# Designing a minibinder for an RCK N-terminal domain-containing protein

An arginine in a loop of the target meets an acidic, a basic and an aromatic side chain of the starting binder all at once. The target is an RCK N-terminal domain-containing protein from Flavobacteriaceae, and its partner is a 68-residue minibinder. Every structure and outcome here is computed, with nothing measured at the bench.

Target sequence: MKKGVIVVFEKNDIDVLEKFPLKSFFNKQLKICLVNNGNDNKILKLLFKLKESSKFDISILNLRKEKASMAAVKAGVRFLSKTEDINLIVHTPPKNIFNKNLMKKMLKISDDDLALKIDERVLLRKVYALDELINC

Starting binder: DEEEIFYFLLEKFEGAAKIQGLNEKEKLEVVYELLEQAKAKGISSEELKKNDVFFVYDNGKWIFEEEN

Predicted structure:
């Protein structure tokens, strides 16, 4: 199963981005979508640096205006939905990526787990907030 | 209309090009690629201006998406 992860960065997230834990994305079947919500030049520069320092499958979305967080998520979903092999899309603010237990649980979700949650409907893609998806 | 789309995309992409460190030739190459994407989608300059755009950097290439 290939998963999409959308991380939405606001202009106040510079410090979080400088410490961003790329190693939490240890699964190579993951498409990472980093969203610059608000066209902040410092955020965009750090996102490029992060992508260049990594071998992960990272896409950078540069929104030209600051939007409500869910509008920024919708932009990421629109882009990721063009990839036919993504079965699960998870969105999160950056801070949740630092929670190792949360990330491990998300990365372990299988096709069988999704089938149990959606067995009554045919859904081509699933979009969840990270903490919504994980029942702790 | 093609010329209007080109200048719109050039204007809107300028910031990202500067931050990525593209020189003038590289920037224009990207904008021409974005123009070809707009032509392939059949998007008019009026639609593009109305909806505005956001830019995605993916697999070493720039893509635009309409904001609507």
């Amino acid at each position: 199963m290939k998963k999409g992860v959308i991380v939405v960065f606001e202009k106040n997230d510079i410090d979080v981005l400088e410490k961003f834990p790329l190693k939490s994305f240890f699964n190579k079947q993951l498409k990472i979508c980093l969203v610059n919500n608000g066209n902040d030049n410092k955020i965009l520069k750090l996102l490029f640096k992060l992508k260049e320092s990594s071998k992960f499958d990272i896409s950078i979305l540069n929104l030209r205006k600051e939007k409500a967080s869910m509008a920024a998520v919708k932009a990421g979903v629109r882009f990721l939905s063009k990839t036919e092999d993504i079965n699960l899309i998870v969105h999160t603010p950056p801070k949740n990526i630092f929670n190792k237990n949360l990330m491990k649980k998300m990365l372990k979700i299988s096709d069988d787990d999704l089938a149990l949650k959606i067995d009554e409907r045919v859904l081509l893609r699933k979009v969840y907030a990270l903490d919504e998806l994980i029942n702790c | 209309d093609e010329e209007e789309i080109f200048y719109f995309l050039l204007e809107k992409f300028e910031g990202a090009a500067k931050i990525q460190g593209l020189n003038e030739k590289e920037k224009l190459e990207v904008v021409y690629e974005l123009l070809e994407q707009a032509k392939a989608k059949g998007i008019s300059s009026e639609e593009l201006k109305k909806n505005d755009v956001f830019f995605v950097y993916d697999n070493g290439k720039w893509i635009f998406e309409e904001e609507n």

That arginine, R64, lies just past a target strand whose I60 and N62 pair, backbone to backbone, with the binder's first strand. Target helices on either side present F48 and F79. Each mutant carries replacements in the incumbent, the best binder so far, beginning with the starting design.

1. Q: What comes of Q to L at position 20, D to Y at position 52 and F to M at position 55? A: The combination is expected to hurt badly. In the incumbent, Q20 rests on target F48, D52 forms a salt bridge with target R64, and F55 lies against that same arginine. The mutant cannot be placed reliably on the target, and no single replacement can be blamed.

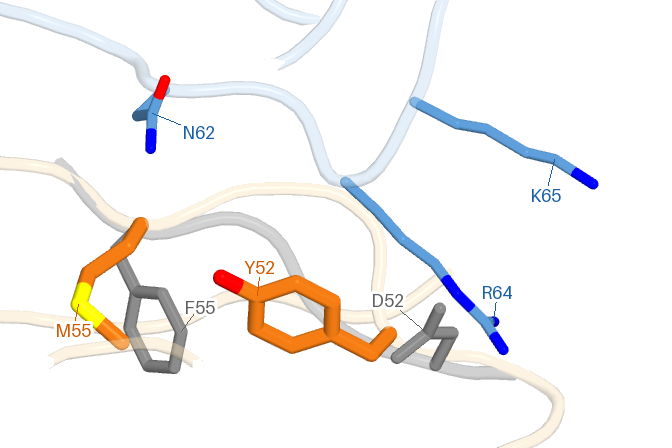
F to M at position 55 and D to Y at position 52 near target N62, R64 and K65, with old side chains gray, new ones orange and target residues blue. Each close-up shows one of several predicted models, with close polar atoms joined by dashes; the text goes by what most predictions agree on, which may be fewer bonds.

2. Q: How about I to V at position 19, D to W at position 52 and W to L at position 62? A: These are also expected to hurt greatly. Binder I19, in the first helix, touches target N41, L44 and K45, while W62, in the second strand, meets target F48. Both side chains shrink as position 52 loses its charge, and no dependable complex emerges to show which change matters.

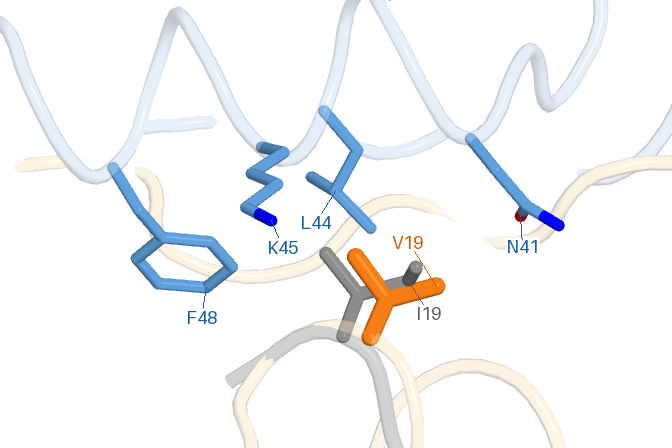
I to V at position 19, overlaid on the incumbent's pose beside target N41, L44, K45 and F48.

3. Q: What does E to N at position 67 do? A: It is expected to hurt. This loop residue near the binder's end trades a salt bridge with target K67 for a hydrogen bond to target R78. The neutral amide's new contact apparently does not make up for the charge pair.

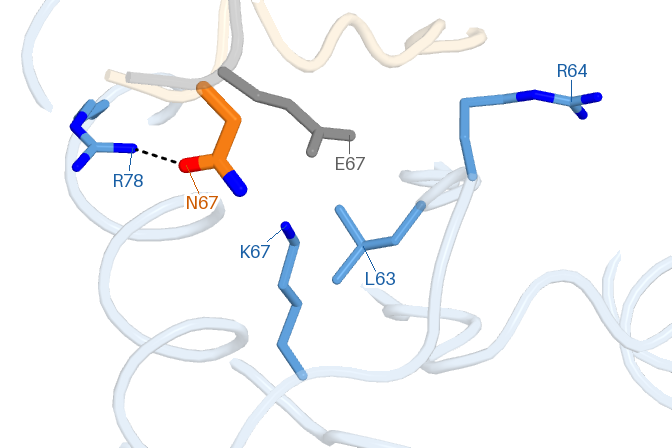
E to N at position 67, with target L63, R64, K67 and R78.

4. Q: And D to Y at position 52 alone? A: This replacement is expected to hurt severely by itself. Tyrosine cannot reproduce the binder loop's salt bridge with target R64, and the docking becomes uncertain. Lost charge, added bulk or both may be responsible, which would also fit the mutant carrying tryptophan here.

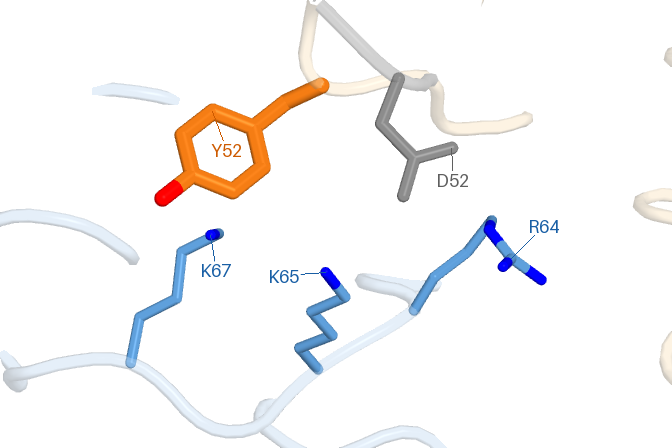
D to Y at position 52, overlaid on the incumbent's pose near target R64, K65 and K67.

5. Q: What follows from W to A at position 62? A: It is expected to hurt a great deal. The binder's tryptophan lies against target F48, and with alanine the prediction finds no convincing arrangement. A methyl group probably covers too little of that ring, though the tryptophan may also support the binder's own fold.

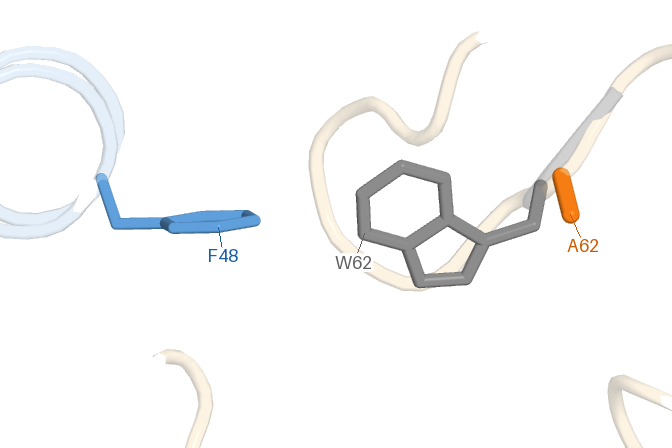
W to A at position 62, overlaid on the incumbent's pose next to target F48.

6. Q: How does I to T at position 19 fare? A: It is expected to help, and this mutant becomes the incumbent. Threonine keeps the contacts with target N41, L44 and K45 and adds a hydrogen bond to N41. Branched like isoleucine but bearing a hydroxyl, it seems better matched to this partly polar patch.

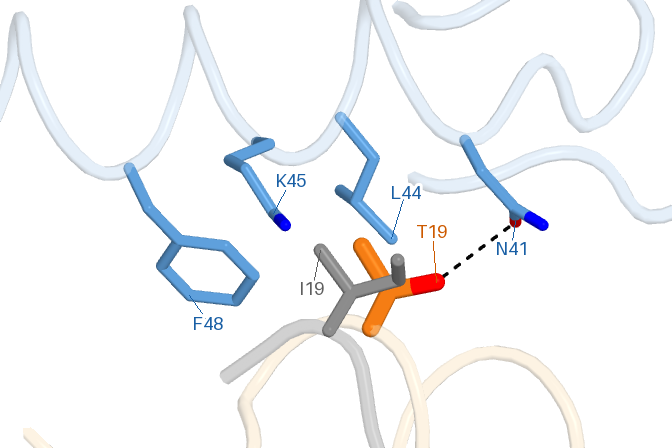
I to T at position 19 among target N41, L44, K45 and F48.

7. Q: What about A to G at position 16, T to I at position 19 and Y to I at position 57? A: Together they are expected to hurt sharply. Binder A16 only grazes target L44 and N62, but glycine can loosen a helix. Position 19 gives up its hydroxyl, and position 57 loses the ring that lay against target F48 and K51. With no trustworthy pose, these possible causes stay entangled.

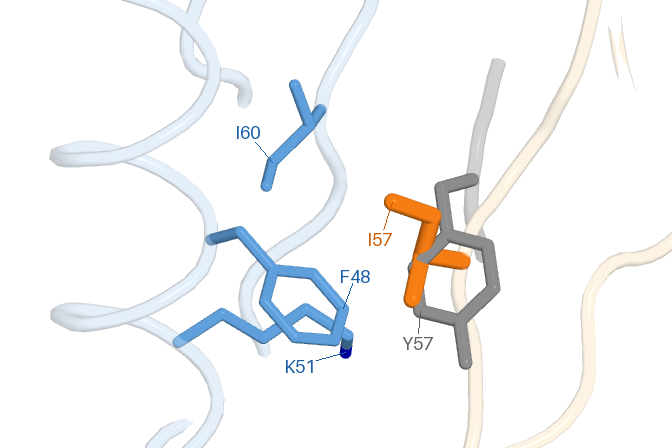
Y to I at position 57, with target F48, K51 and I60.

8. Q: What happens with V to L at position 56, N to R at position 59 and E to D at position 65? A: The set is expected to hurt badly. In the incumbent, V56 nestles against target L61 and F79, N59 brushes target D57, and E65 pairs with target K82. Leucine alters the branching, arginine adds charge and aspartate shortens the reach, but the modelled complex is too uncertain to favor one explanation.

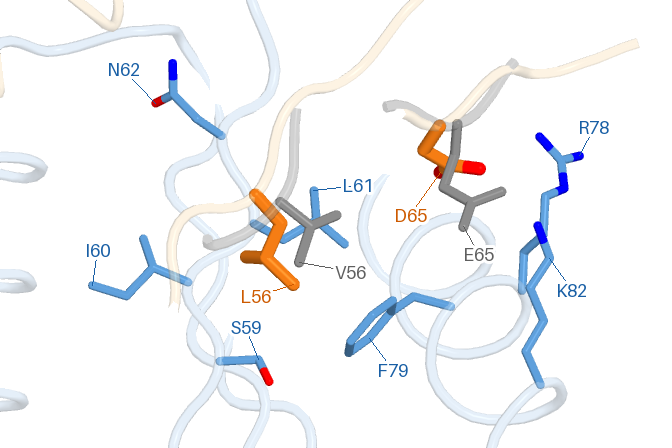
V to L at position 56 and E to D at position 65, overlaid on the incumbent's pose near target L61, F79 and K82.

9. Q: Where do V to A at position 53, D to N at position 58 and E to K at position 65 lead? A: They are expected to hurt heavily. Binder V53 has a backbone hydrogen bond to target R64, while D58 forms a salt bridge with target K31 and a hydrogen bond to target S59. Neutralizing one acid and reversing the charge of another, both facing target lysines, may be why no clear docking remains.

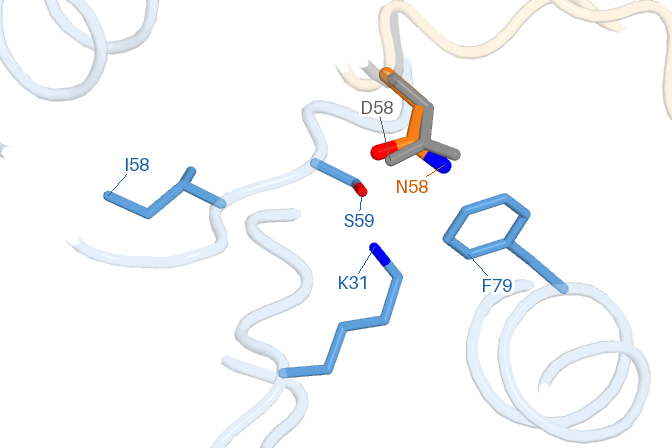
D to N at position 58, overlaid on the incumbent's pose beside target K31, I58, S59 and F79.

10. Q: What is the effect of E to Q at position 65? A: It is expected to make no real difference, so the incumbent stays. This second-strand residue exchanges its salt bridge with target K82 for contact with target F79 and a hydrogen bond to that residue's backbone. The trade looks roughly even, suggesting that the charge is dispensable.

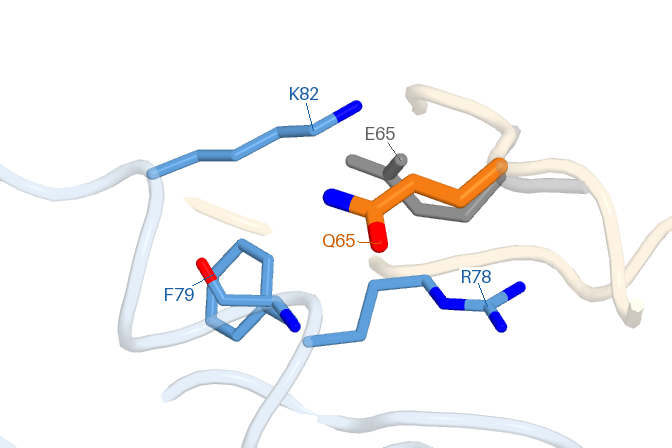
E to Q at position 65, with target R78, F79 and K82.

11. Q: How do Q to F at position 20, F to N at position 54 and E to W at position 65 fare? A: The trio is expected to hurt greatly. Binder F54, on the first strand, covers target L61, L63 and A75, a nonpolar patch that probably suits asparagine poorly. The new rings at positions 20 and 65 could also interfere, and the mutant has no reliable placement to settle it.

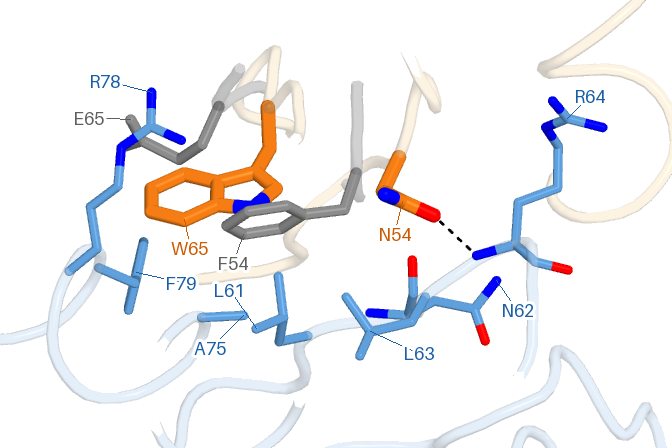
F to N at position 54 and E to W at position 65, with target L61, L63, A75, R78 and F79.

12. Q: What does E to N at position 67 do now that the binder carries T19? A: Once more, it is expected to hurt. The glutamate's salt bridge with target K67 gives way to glancing contacts with target K67, A71, A75 and R78. Binder D52 picks up a salt bridge to that lysine and T19 reaches target F48, but these gains apparently fall short.

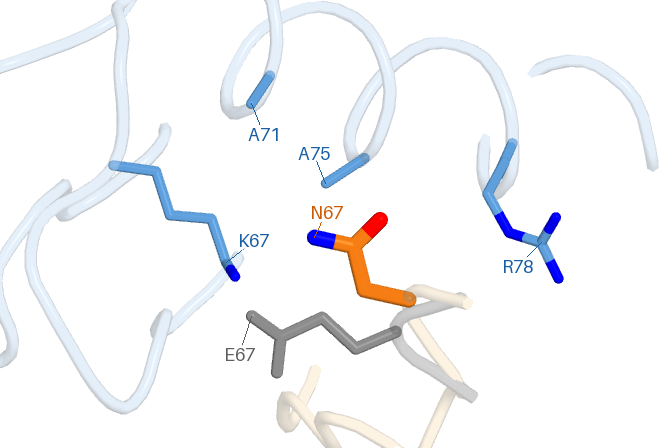
E to N at position 67, with target K67, A71, A75 and R78.

13. Q: What of F to K at position 54, N to E at position 59 and E to M at position 66? A: These replacements are expected to hurt severely. Lysine brings charge to the nonpolar patch under binder F54, and glutamate puts an acid near target D57, either of which could explain the unresolved docking. Binder E66 had a backbone hydrogen bond to target R78, whose fate is unknown.

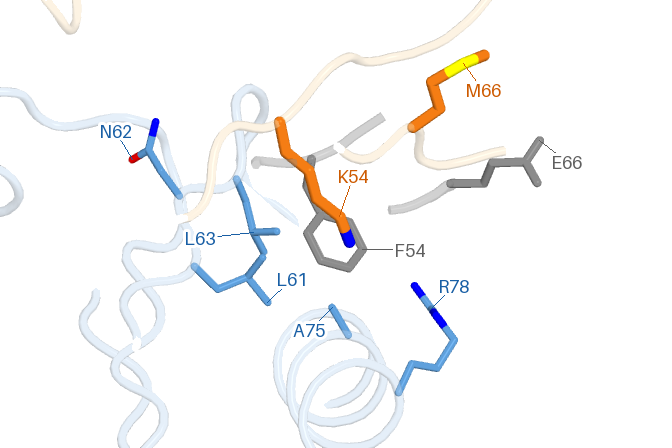
F to K at position 54 and E to M at position 66, with target L61, L63, A75 and R78.

14. Q: And F to R at position 54, D to P at position 58 and E to Y at position 67? A: This mutant's changes are expected to hurt a great deal. They remove the binder's ring from target L61, L63 and A75, along with the acids paired with target K31 and K67. Proline may also distort the first strand, though there is no credible pose to inspect.

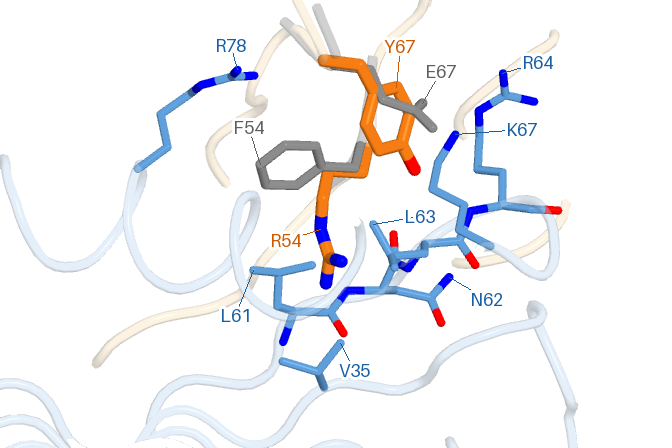
F to R at position 54 and E to Y at position 67, overlaid on the incumbent's pose near target L61, L63, K67 and R78.

15. Q: What results from F to L at position 55, V to W at position 56 and D to A at position 58? A: Altering the first strand this way is expected to hurt badly. Tryptophan may crowd target L61 and F79, leucine offers target R64 no aromatic face, and alanine cannot pair with target K31. These remain guesses, since the binder's position is left in doubt.

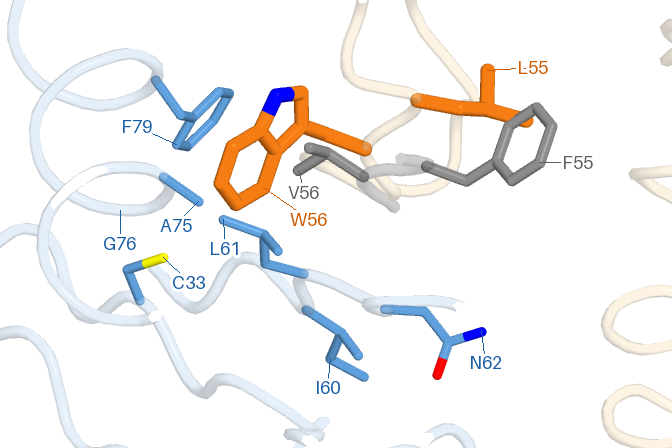
V to W at position 56 and F to L at position 55, overlaid on the incumbent's pose near target I60, L61, N62 and F79.

16. Q: How about E to D at position 2, K to G at position 12 and Q to L at position 20? A: Together they are expected to help, and all three pass into the new incumbent. Glycine removes a positive charge beside target R64, leucine reaches target L44 as well as F48, and position 2 has no lasting target contact either way. Less repulsion and more nonpolar contact plausibly outweigh the loss of binder V53's backbone hydrogen bond to R64, but no replacement can claim the credit alone. Binder L20 also appeared in mutant 1, where the accompanying tyrosine at position 52 is enough to account for the setback.

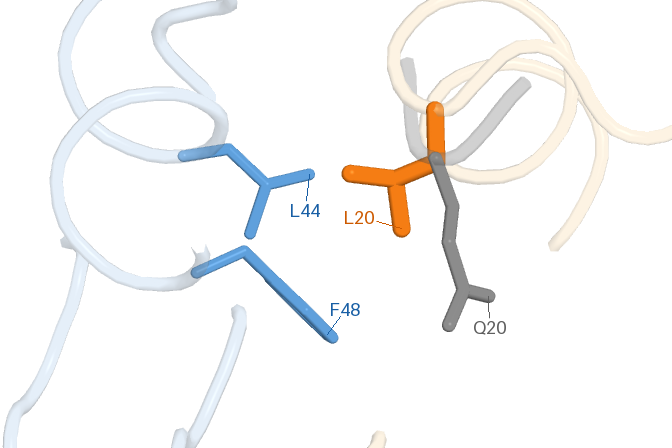
Q to L at position 20, with target L44 and F48.

17. Q: What does V to I at position 56 do? A: It is expected to hurt greatly. Isoleucine still touches target L61 and F79, so the local contacts do not explain the result. Elsewhere, binder D52 loses its salt bridge with target R64, binder F54 parts from target R78, and binder I63 leaves target F79. The extra carbon may nudge the whole interface out of place.

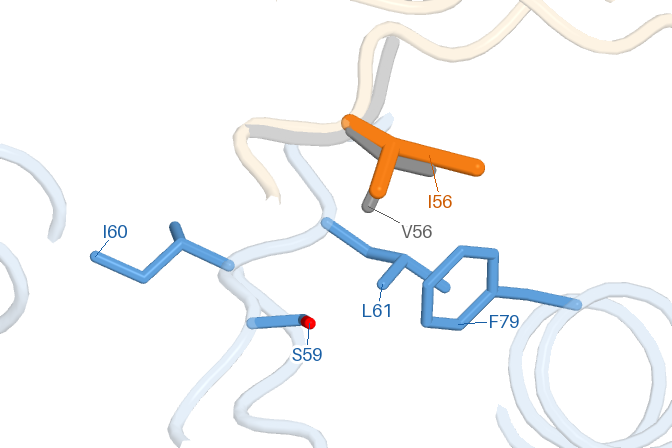
V to I at position 56, with target S59, I60, L61 and F79.

18. Q: What comes of F to W at position 8, F to Y at position 55 and E to K at position 67? A: The combination is expected to hurt sharply. Binder W8 and Y55 both gain hydrogen bonds to target R64, but D52 loses its salt bridge there and instead touches target K67. The binder's new lysine finds no steady partner, perhaps repelled by that target lysine. Binder L20 and F54 also lose contact with target L44 and R78, respectively, and the blame cannot be divided among the replacements.

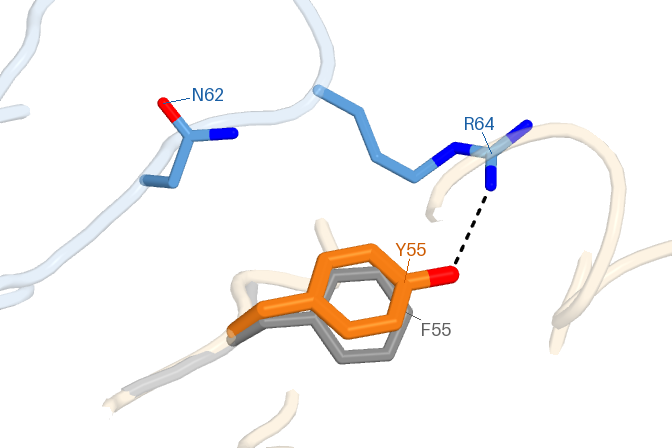
F to Y at position 55, with target N62 and R64.

The best design overall is mutant 16, which is predicted to be far better than the start and has a confidently modelled interface. It carries E to D at position 2, K to G at position 12, I to T at position 19 and Q to L at position 20.

Final binder: DDEEIFYFLLEGFEGAAKTLGLNEKEKLEVVYELLEQAKAKGISSEELKKNDVFFVYDNGKWIFEEEN

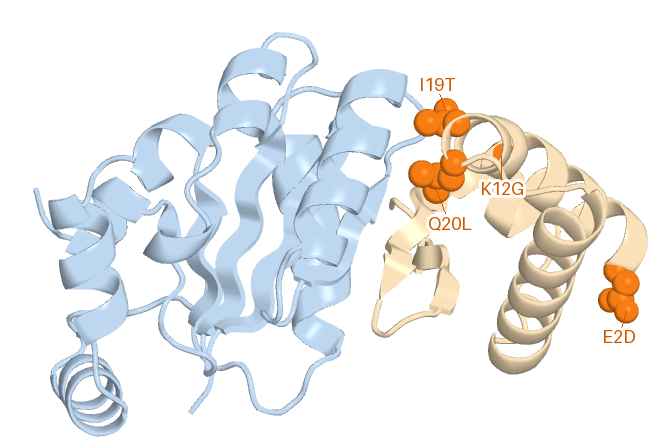
The whole final complex, with the target pale blue, the binder pale orange and side chains that differ from the start as orange spheres.

The predictions favor a binder whose first strand pairs with target I60 and N62 and presents closely fitted side chains: phenylalanine at position 54 for the nonpolar patch, and valine at position 56, where even isoleucine is costly. Single replacements also support keeping binder D52 and E67, acids facing target R64 and K67, and the broad ring of binder W62 against target F48. Binder F55, Y57 and D58 look worth keeping, although they change only in combinations.

On the binder's first helix, the predictions prefer a small hydrogen-bonding threonine at position 19 and, as part of a group, leucine at 20 and glycine at 12. Position 65 accepts glutamate or glutamine. They argue against trading the acids at 52 and 67 for bulky or neutral residues, enlarging 56, shrinking 62 and, less directly, putting polar or charged residues at 54.